# Designing a nanobody against ribosomal protein bS6

The target is bS6, a protein of the small ribosomal subunit, here from Chloroflexota. The site lies across its β-strands and adjoining loops, where hydrophobic side chains sit among charged ones.

Target sequence: MKQYELVIVISPEVDQENSDKIINNLSTLVNSNEGTIEDWDRWGMRKLAYPINKFREGNYASSLINIDPAKVTTIEGNIRSNEDILRHLLTTKD

The starting binder is a 114-residue nanobody: QVQLVESGGGLVQAGGSLRLSCAASGSRHIVFLMGWYRQAPGKQRELVAAIDLFGDTEYADSVKGRFTLSRDNAKNTVYLQMNSLKPEDTAVYYCNVEKNGEYWGQGTQVTVSS

Predicted complex (target, then binder):
């Protein structure tokens, strides 16, 4: 088990309800891979440095995750398959 | 809550190099934006360089190609590598961090002698 911080950037066109679904689905995915995840910190809208799709901004959210490093590929694969998640960052917290 | 610890300033001859660092302590989370501003006596504080959590950077035109900004997200630490220093770079350099609000360091003096 290692601790990570996961940051995601959600498309600004996604409303609050669907943003909540994205976050909840990720929490469920971490839990079903025998990890733990803390409450999400919503940062709100931030300007992106490069255009991604047609938007230059995104809604940032982060959480702290404890998970087996062997399972990280599964988490990141799911994130990459979601078109509403524009970018992500997974950083070790040691 | 966020505390900024700056280091790396000093006196250097023109053409020389210095490396500034700033650690943001007291936060469990990656901070969104980190960077450096500078202020020479009698002048306005100006942006030198800024870097977001993905590593995307912005530089003042006066330092492009000479200064390189980088960050270590695990340590919430930003580094400014200053090369080919000129007397015009003489200033107090301030670390700036954005997380639920804006935080400033106390400043570190950089003096470039001709």

Numbering runs sequentially along each chain and follows no antibody scheme. All structures and outcomes here are computed, with nothing measured in the lab. A script chooses the substitutions, always in the binder, and each candidate is built on and compared with the best design so far, the template.

At the start, CDR1 reaches across the site. Arg28 pairs with the target's Glu38, His29 and Ile30 hydrogen-bond to its Glu5, and Phe32 lies against its Trp43, Arg46 and Tyr60. In CDR2, Leu53 and Phe54 cover a largely hydrophobic patch, while Asp56 forms a salt bridge with the target's Arg87.

## Candidate 1: Arg28Tyr and Phe32Leu

In the modelled complex, the Arg28Tyr and Phe32Leu variant binds about as favorably as the template. Tyr28 gives up the salt bridge to the target's Glu38 but keeps the backbone hydrogen bond to Lys93, bonds to Gln3 and rests against Leu64 and Lys93. The smaller Leu32 still meets the target's Trp43 and Tyr60, though not Arg46. Gains and losses may cancel, and neither substitution is kept.

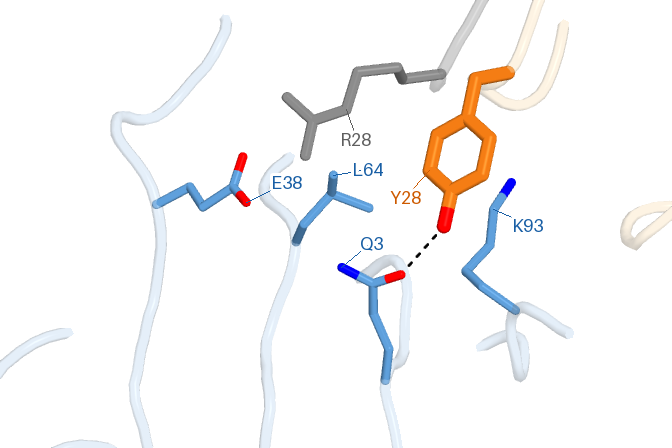
Arg28Tyr beside the target's Gln3, Glu38, Leu64 and Lys93, with the old side chain gray, the new one orange and target residues blue. Only one of the repeated predictions is pictured each time, with dashes for its possible hydrogen bonds; a bond that most other predictions lack is treated as absent in the text.

## Candidate 2: Phe32Tyr

Phe32Tyr yields a binder predicted to grip the target more firmly. The ring keeps its place against the target's Trp43, Arg46 and Tyr60, and the residue now hydrogen-bonds to the backbone of Lys47. The added hydroxyl probably supplies a polar anchor at no cost in packing. This becomes the template.

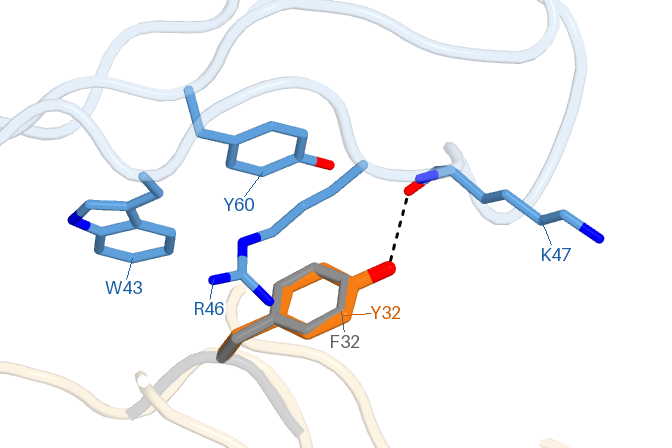
Phe32Tyr with the target's Trp43, Arg46, Lys47 and Tyr60.

## Candidate 3: Arg28Phe and Phe54Met

Predicted binding after Arg28Phe and Phe54Met is far worse than the template's, and no reliable complex emerges. In the template, Arg28 makes a backbone hydrogen bond to the target's Lys93, and Phe54 nestles among its Val9, Tyr60, Arg87, His88 and Leu89. Flexible methionine may fill that space poorly, but the substitutions cannot be judged separately. Both are dropped.

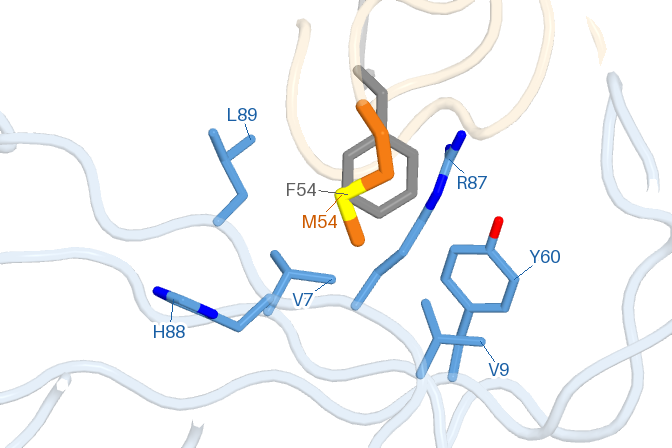
Phe54Met near the target's Val9, Tyr60, Arg87, His88 and Leu89.

## Candidate 4: Leu53Asp

With Leu53Asp, predicted affinity falls sharply, and the binder finds no convincing placement. Leu53 sits on the target's Val7, Trp43 and Leu89. A carboxylate there would shed water without gaining a charged partner, which probably explains the result. Leucine stays.

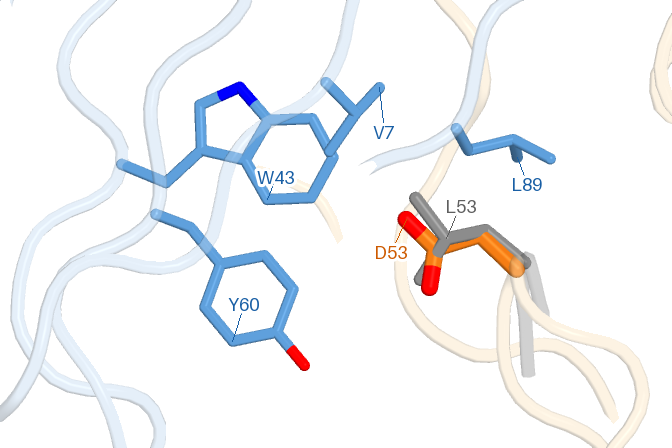
Leu53Asp with the target's Val7, Trp43, Tyr60 and Leu89.

## Candidate 5: Ile30Tyr

Carrying Ile30Tyr, the modelled complex appears less stable than the template. Isoleucine touches the target's Glu5 and Trp43. Tyrosine keeps the backbone bond and packing with Glu5, trades Trp43 for Leu89 and Lys93, and hydrogen-bonds to Thr91.

The whole binder shifts, however. Its His29, Leu33 and Leu47 gain contacts with the target's Ser62, Phe55 and Ile52, respectively, while its Tyr32, Phe54 and Asp56 lose those with the target's Lys47, Tyr60 and Ala49. The larger ring seems to fit at its neighbors' expense, and it is not kept.

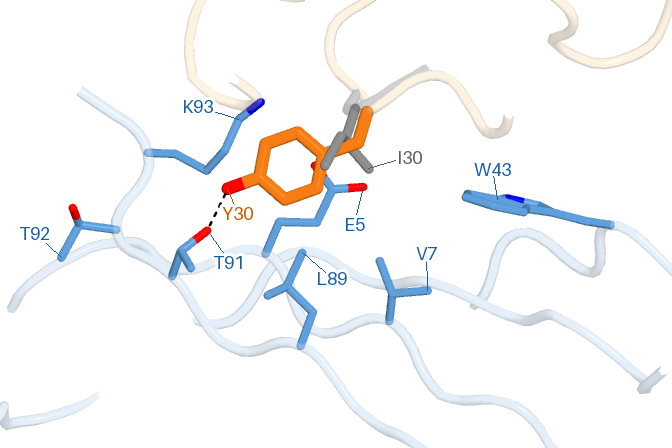
Ile30Tyr among the target's Glu5, Trp43, Leu89, Thr91 and Lys93.

## Candidate 6: Glu98Lys and Asn100Asp

The variant with Glu98Lys and Asn100Asp, both in CDR3, is computed to bind more favorably than the template. Glu98's salt bridge with the target's Arg46 disappears, and Lys98 finds no lasting partner. Asn100 only grazes the target's Asp41 and Arg46, and Asp100 only grazes Arg46. These contacts do not explain the gain, and both substitutions go forward together.

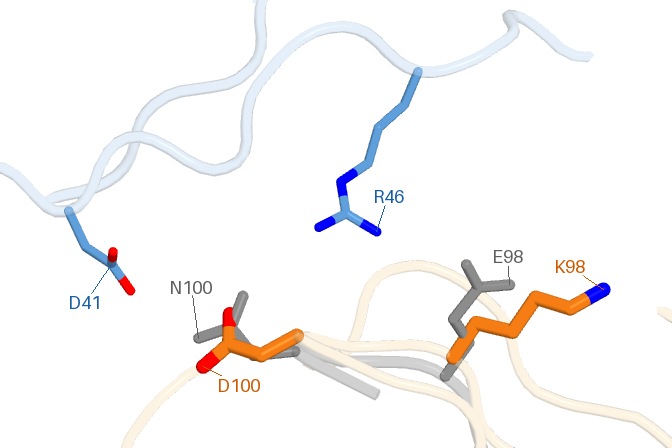
Asn100Asp and Glu98Lys near the target's Asp41 and Arg46.

## Candidate 7: Ile30Tyr

On this template, Ile30Tyr gives a binder expected to hold the target much less firmly. Isoleucine here contacts only the target's Glu5, whereas tyrosine also reaches Leu89 and Lys93 and hydrogen-bonds to Thr91. Nothing in these contacts accounts for the loss, a reminder that a residue can touch more of the target without improving the prediction. Isoleucine stays.

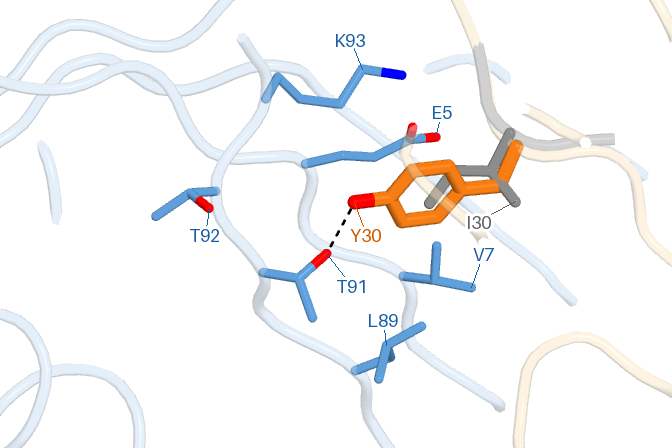
Ile30Tyr with the target's Glu5, Leu89, Thr91 and Lys93.

## Candidate 8: Lys99Gln

Predicted binding after Lys99Gln is better than the template's. Both residues make a backbone hydrogen bond to the target's Arg46, so the benefit may come from removing a positive charge near that arginine. CDR1 also rearranges: Arg28 exchanges its backbone bond to the target's Lys93 for a salt bridge with Asp41, and His29 bonds to and leans on that same aspartate. Gln99 joins the template.

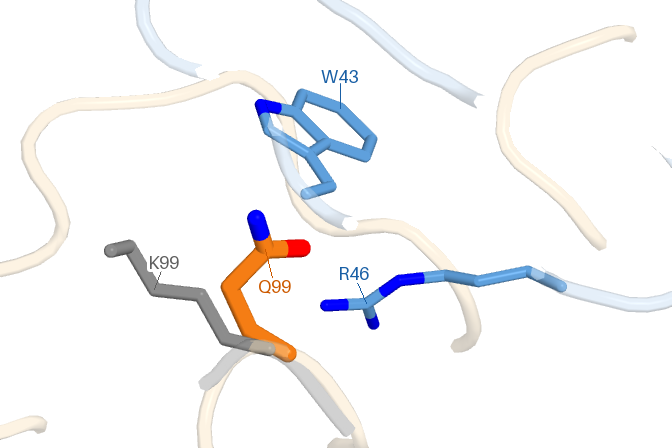
Lys99Gln beside the target's Trp43 and Arg46.

## Candidate 9: Arg28Lys

With Arg28Lys, predicted affinity is essentially retained. The salt bridge with the target's Asp41 goes, and lysine merely brushes Glu5 and Lys93, so that bridge apparently contributes little. The template keeps arginine.

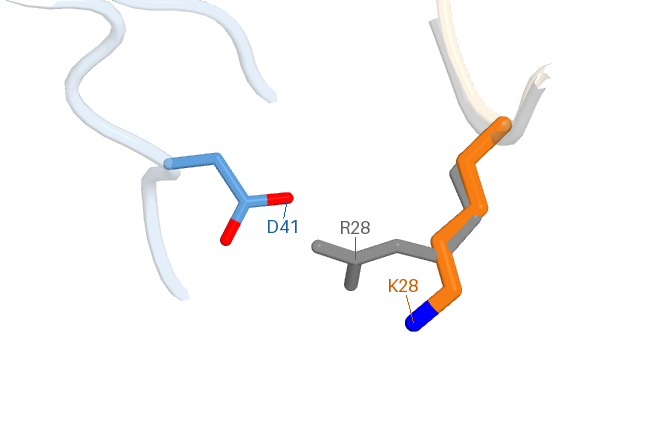
Arg28Lys near the target's Asp41.

## Candidate 10: Ile30Tyr and Gln99Pro

Carrying Ile30Tyr and Gln99Pro, the complex appears far less stable in the prediction, with no trustworthy binding mode. In the template, Ile30 contacts the target's Glu5, Leu89 and Thr91, and the Gln99 backbone bonds to its Arg46. Proline restricts the backbone and lacks an amide hydrogen, so it could disturb CDR3, but tyrosine has already cost predicted binding by itself. Neither is kept.

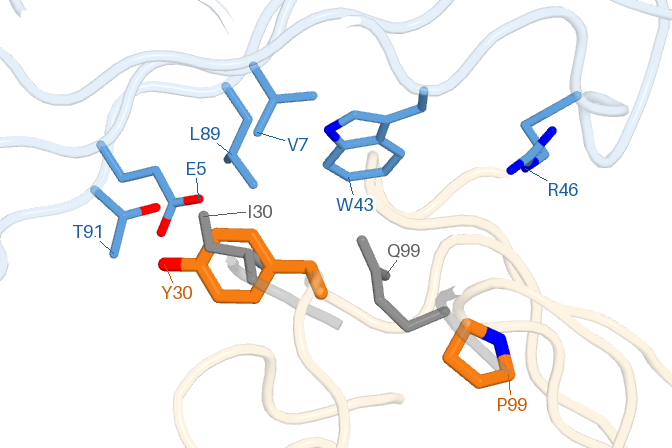
Ile30Tyr and Gln99Pro with the target's Glu5, Arg46, Leu89 and Thr91.

## Candidate 11: Tyr32Phe

In the modelled complex, the Tyr32Phe variant binds less favorably than the template. Phenylalanine adds the target's Trp43 and Leu48 to the existing packing with Arg46 and Tyr60, but loses the bond to the Lys47 backbone. The binder's Asp56 also leaves the target's Ala49 and Tyr50, and its Asp100 loses a salt bridge that the template makes with Arg46. The hydroxyl seems worth more than the extra packing, and tyrosine stays.

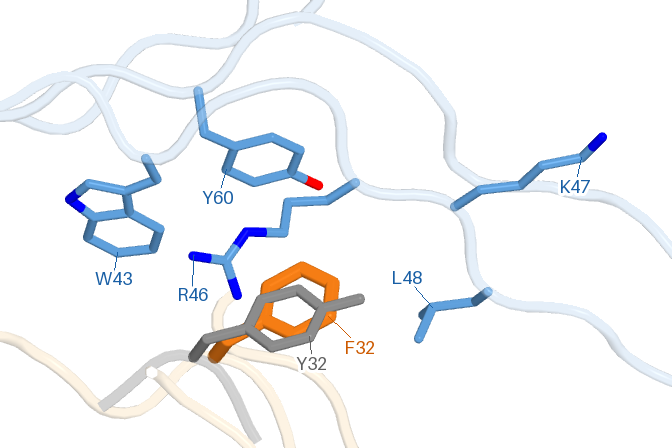
Tyr32Phe among the target's Trp43, Arg46, Lys47, Leu48 and Tyr60.

## Candidate 12: Arg28Lys and Ile30Tyr

Arg28Lys with Ile30Tyr yields a binder predicted to grip much less firmly. Lys28 swaps the salt bridge with the target's Asp41 for a backbone bond to Lys93. Tyr30 keeps isoleucine's Glu5 and Leu89 contacts, lies along Lys93, and hydrogen-bonds to Thr91 and the Thr92 backbone. Elsewhere, the binder's Leu53 picks up the target's Tyr60, and its Asp56 loses Ala49. Since Arg28Lys alone is neutral, suspicion falls on how the tyrosine is accommodated. The pair is discarded.

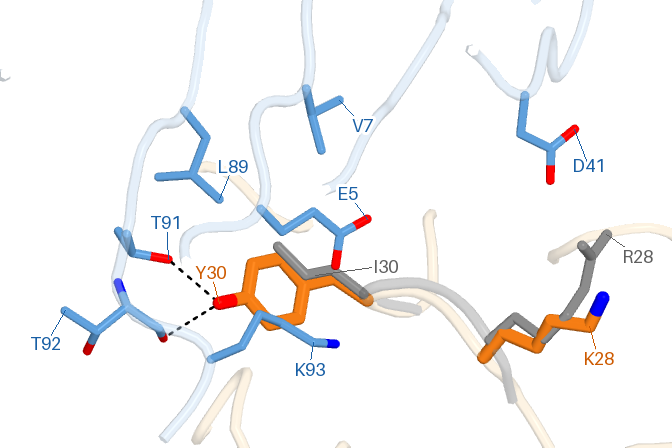
Ile30Tyr and Arg28Lys with the target's Glu5, Asp41, Leu89, Thr91, Thr92 and Lys93.

## Candidate 13: Arg28Lys, Ile30Tyr and Leu53Val

Predicted binding after Arg28Lys, Ile30Tyr and Leu53Val is better than the template's. Lys28 pairs with the target's Glu38 instead of Asp41 and makes the backbone bond to Lys93. Tyr30 holds the same target residues as in candidate 12 and adds a bond to the Thr91 backbone. Val53 stays on the target's Val7 and Trp43 but withdraws from Leu89. Gln99 gains the target's Trp43, while His29 loses its Trp43 contact and Asp41 hydrogen bond, and Asp100 loses its bridge to Arg46.

Only Leu53Val separates this candidate from candidate 12, so valine makes the difference in this background. Leu53 and Tyr30 both reach for the target's Leu89, and shortening the former plausibly gives the ring room. All three substitutions enter the template.

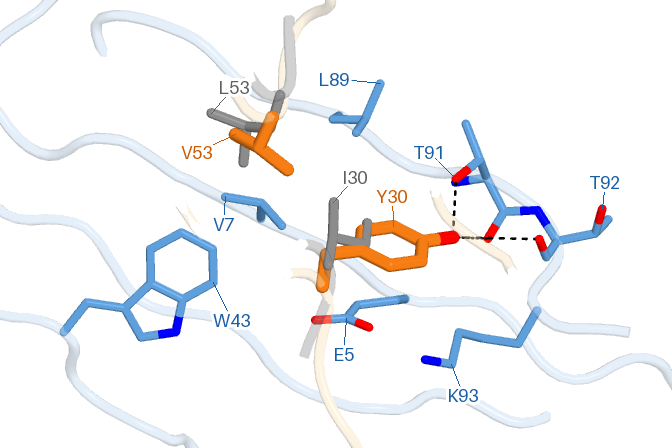
Ile30Tyr and Leu53Val with the target's Glu5, Val7, Trp43, Leu89, Thr91 and Thr92.

## Candidate 14: Tyr30His

With Tyr30His, predicted affinity drops steeply. Histidine hydrogen-bonds to the target's Glu5 and Thr91, but gives up the packing against Leu89 and Lys93 and the bonds to the Thr91 and Thr92 backbone. The binder's His29 also loses its bond to Glu5. The smaller, more polar ring seems unable to span the space, so tyrosine stays.

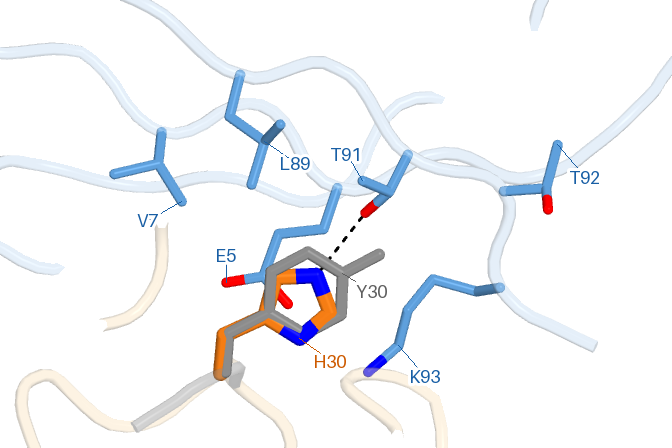
Tyr30His among the target's Glu5, Leu89, Thr91, Thr92 and Lys93.

## Candidate 15: Lys28Asp and Gln99Ala

Carrying Lys28Asp and Gln99Ala, the computed complex appears far less stable and has no dependable arrangement. Aspartate puts a negative charge where lysine paired with the target's Glu38, and alanine removes most of the side chain that rested on its Trp43. Either could be responsible, and both are dropped.

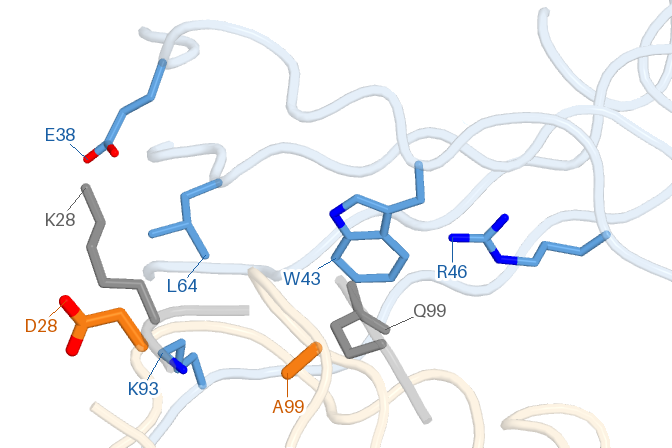
Lys28Asp and Gln99Ala near the target's Glu38, Trp43, Arg46 and Lys93.

## Candidate 16: Phe54Tyr

The Phe54Tyr variant is predicted to bind far less favorably, and it cannot be placed on the target with confidence. Phe54 is surrounded by the target's Val9, Tyr60, Arg87, His88 and Leu89, where a hydroxyl may lack room or a partner. The same addition that helps at position 32 is costly here, and phenylalanine stays.

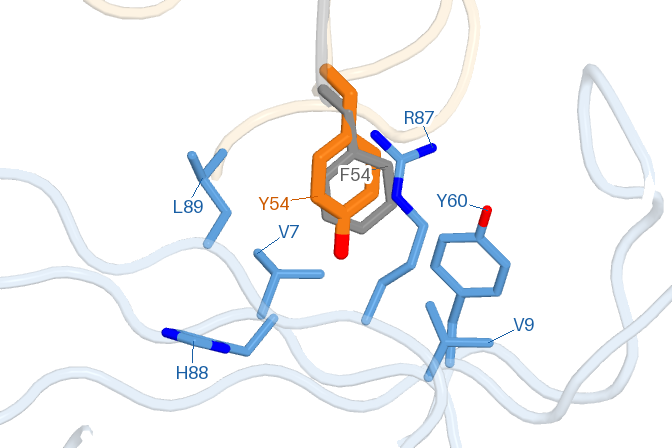
Phe54Tyr with the target's Val9, Tyr60, Arg87, His88 and Leu89.

## Candidate 17: His29Gln and Tyr32Ile

His29Gln with Tyr32Ile gives a binder expected to hold on much less firmly. Gln29 keeps the hydrogen bond to the target's Ser62, trades the one to Glu5 for Asp41, and rests against Glu5 and Leu64. Ile32 retains the target's Trp43 and Tyr60 and gains Leu48, but loses Arg46 and the Lys47 bond. Tyr30 also loses its bond to the target's Thr91 backbone, and Val53 comes off Trp43. Removing Tyr32 probably contributes, though glutamine's share is unknown. Neither is kept.

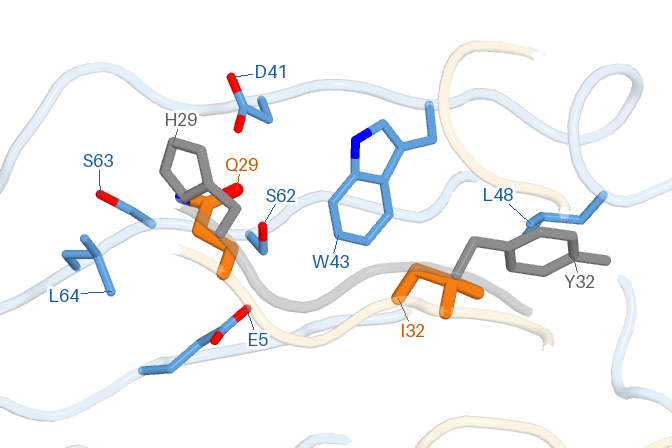
His29Gln and Tyr32Ile with the target's Glu5, Asp41, Trp43, Leu48, Ser62 and Leu64.

## Candidate 18: Tyr30Ile

Predicted binding after Tyr30Ile is worse than the template's. Isoleucine holds only the target's Glu5, abandoning Leu89, Thr91, Thr92 and Lys93, and the binder's Gln99 slips off Trp43. With valine at position 53, the original residue apparently leaves this region underfilled. Tyrosine stays.

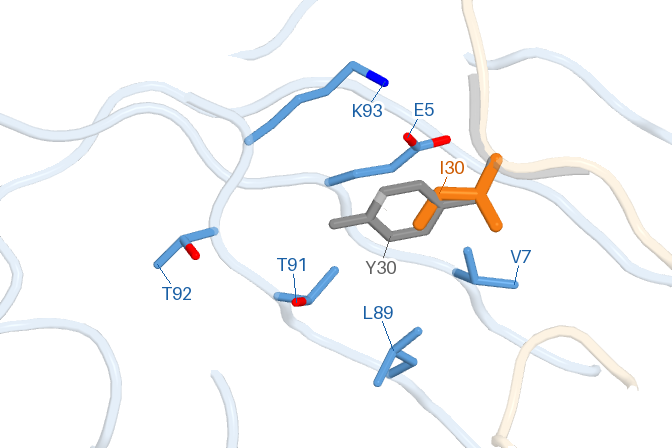
Tyr30Ile with the target's Glu5, Leu89, Thr91, Thr92 and Lys93.

## Candidate 19: Tyr30Ile and Tyr32Phe

With Tyr30Ile and Tyr32Phe, predicted affinity is greatly diminished. Ile30 again contacts only the target's Glu5, and Phe32 keeps the ring's packing without the bond to its Lys47. The binder's Val53 and Gln99 lose the target's Val7 and Trp43, respectively. The drop exceeds that for Tyr30Ile alone, again suggesting that the Tyr32 hydroxyl matters. The template is unchanged.

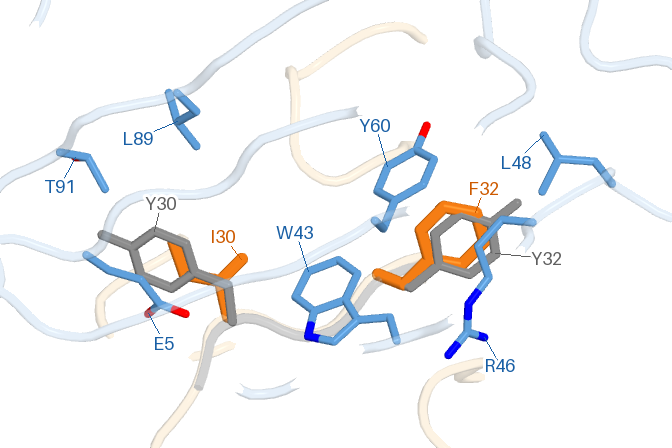
Tyr30Ile and Tyr32Phe with the target's Glu5, Trp43, Arg46, Tyr60, Leu89 and Thr91.

## The final design

Candidate 13 is the best overall, carrying Arg28Lys, Ile30Tyr, Phe32Tyr, Leu53Val, Glu98Lys, Lys99Gln and Asn100Asp. Its interface is modelled with confidence, and it is predicted to bind far better than the starting nanobody.

Final sequence: QVQLVESGGGLVQAGGSLRLSCAASGSKHYVYLMGWYRQAPGKQRELVAAIDVFGDTEYADSVKGRFTLSRDNAKNTVYLQMNSLKPEDTAVYYCNVKQDGEYWGQGTQVTVSS

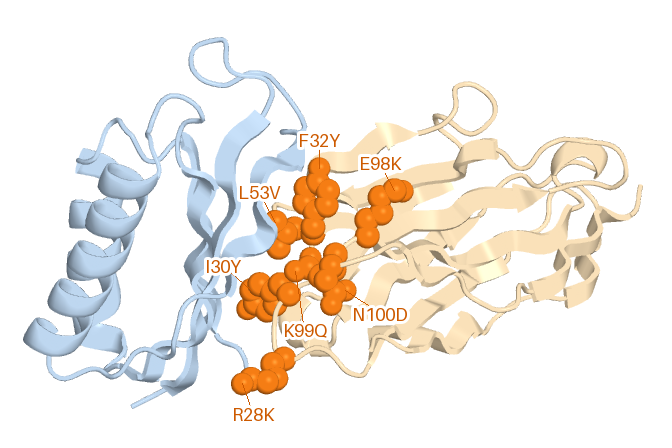
The final complex, with the target pale blue, the binder pale orange and the side chains that differ from the start as orange spheres.

## What this target wants from a binder

The predictions favor an interface built on three aromatic binder residues. Phe54 fills the space around the target's Val9, Tyr60 and Leu89, where a plain phenyl ring suits. Tyr32 combines packing against the target's Trp43, Arg46 and Tyr60 with a hydrogen bond to its Lys47 backbone. Tyr30 spans the target's Glu5, Leu89 and residues 91 to 93, but is favored only alongside the smaller Val53, so those positions are best designed together.

Around this core, the predictions favor neutral glutamine over lysine at position 99, near the target's Arg46, and Lys98 with Asp100 as a pair. Position 28 appears more tolerant, with lysine meeting the target's Glu38 in the final model. His29 bonds to the target's Glu5 and Ser62, and Asp56 pairs with its Arg87, though neither is tested alone.

The predictions disfavor aspartate at 53, tyrosine at 54, loss of the hydroxyl at 32, and tyrosine at 30 beside Leu53. Once Val53 is present, they also disfavor histidine or isoleucine at 30. Aspartate or phenylalanine at 28, methionine at 54, and proline or alanine at 99 deserve caution, but each fares badly only in a combination where its own effect is unknown.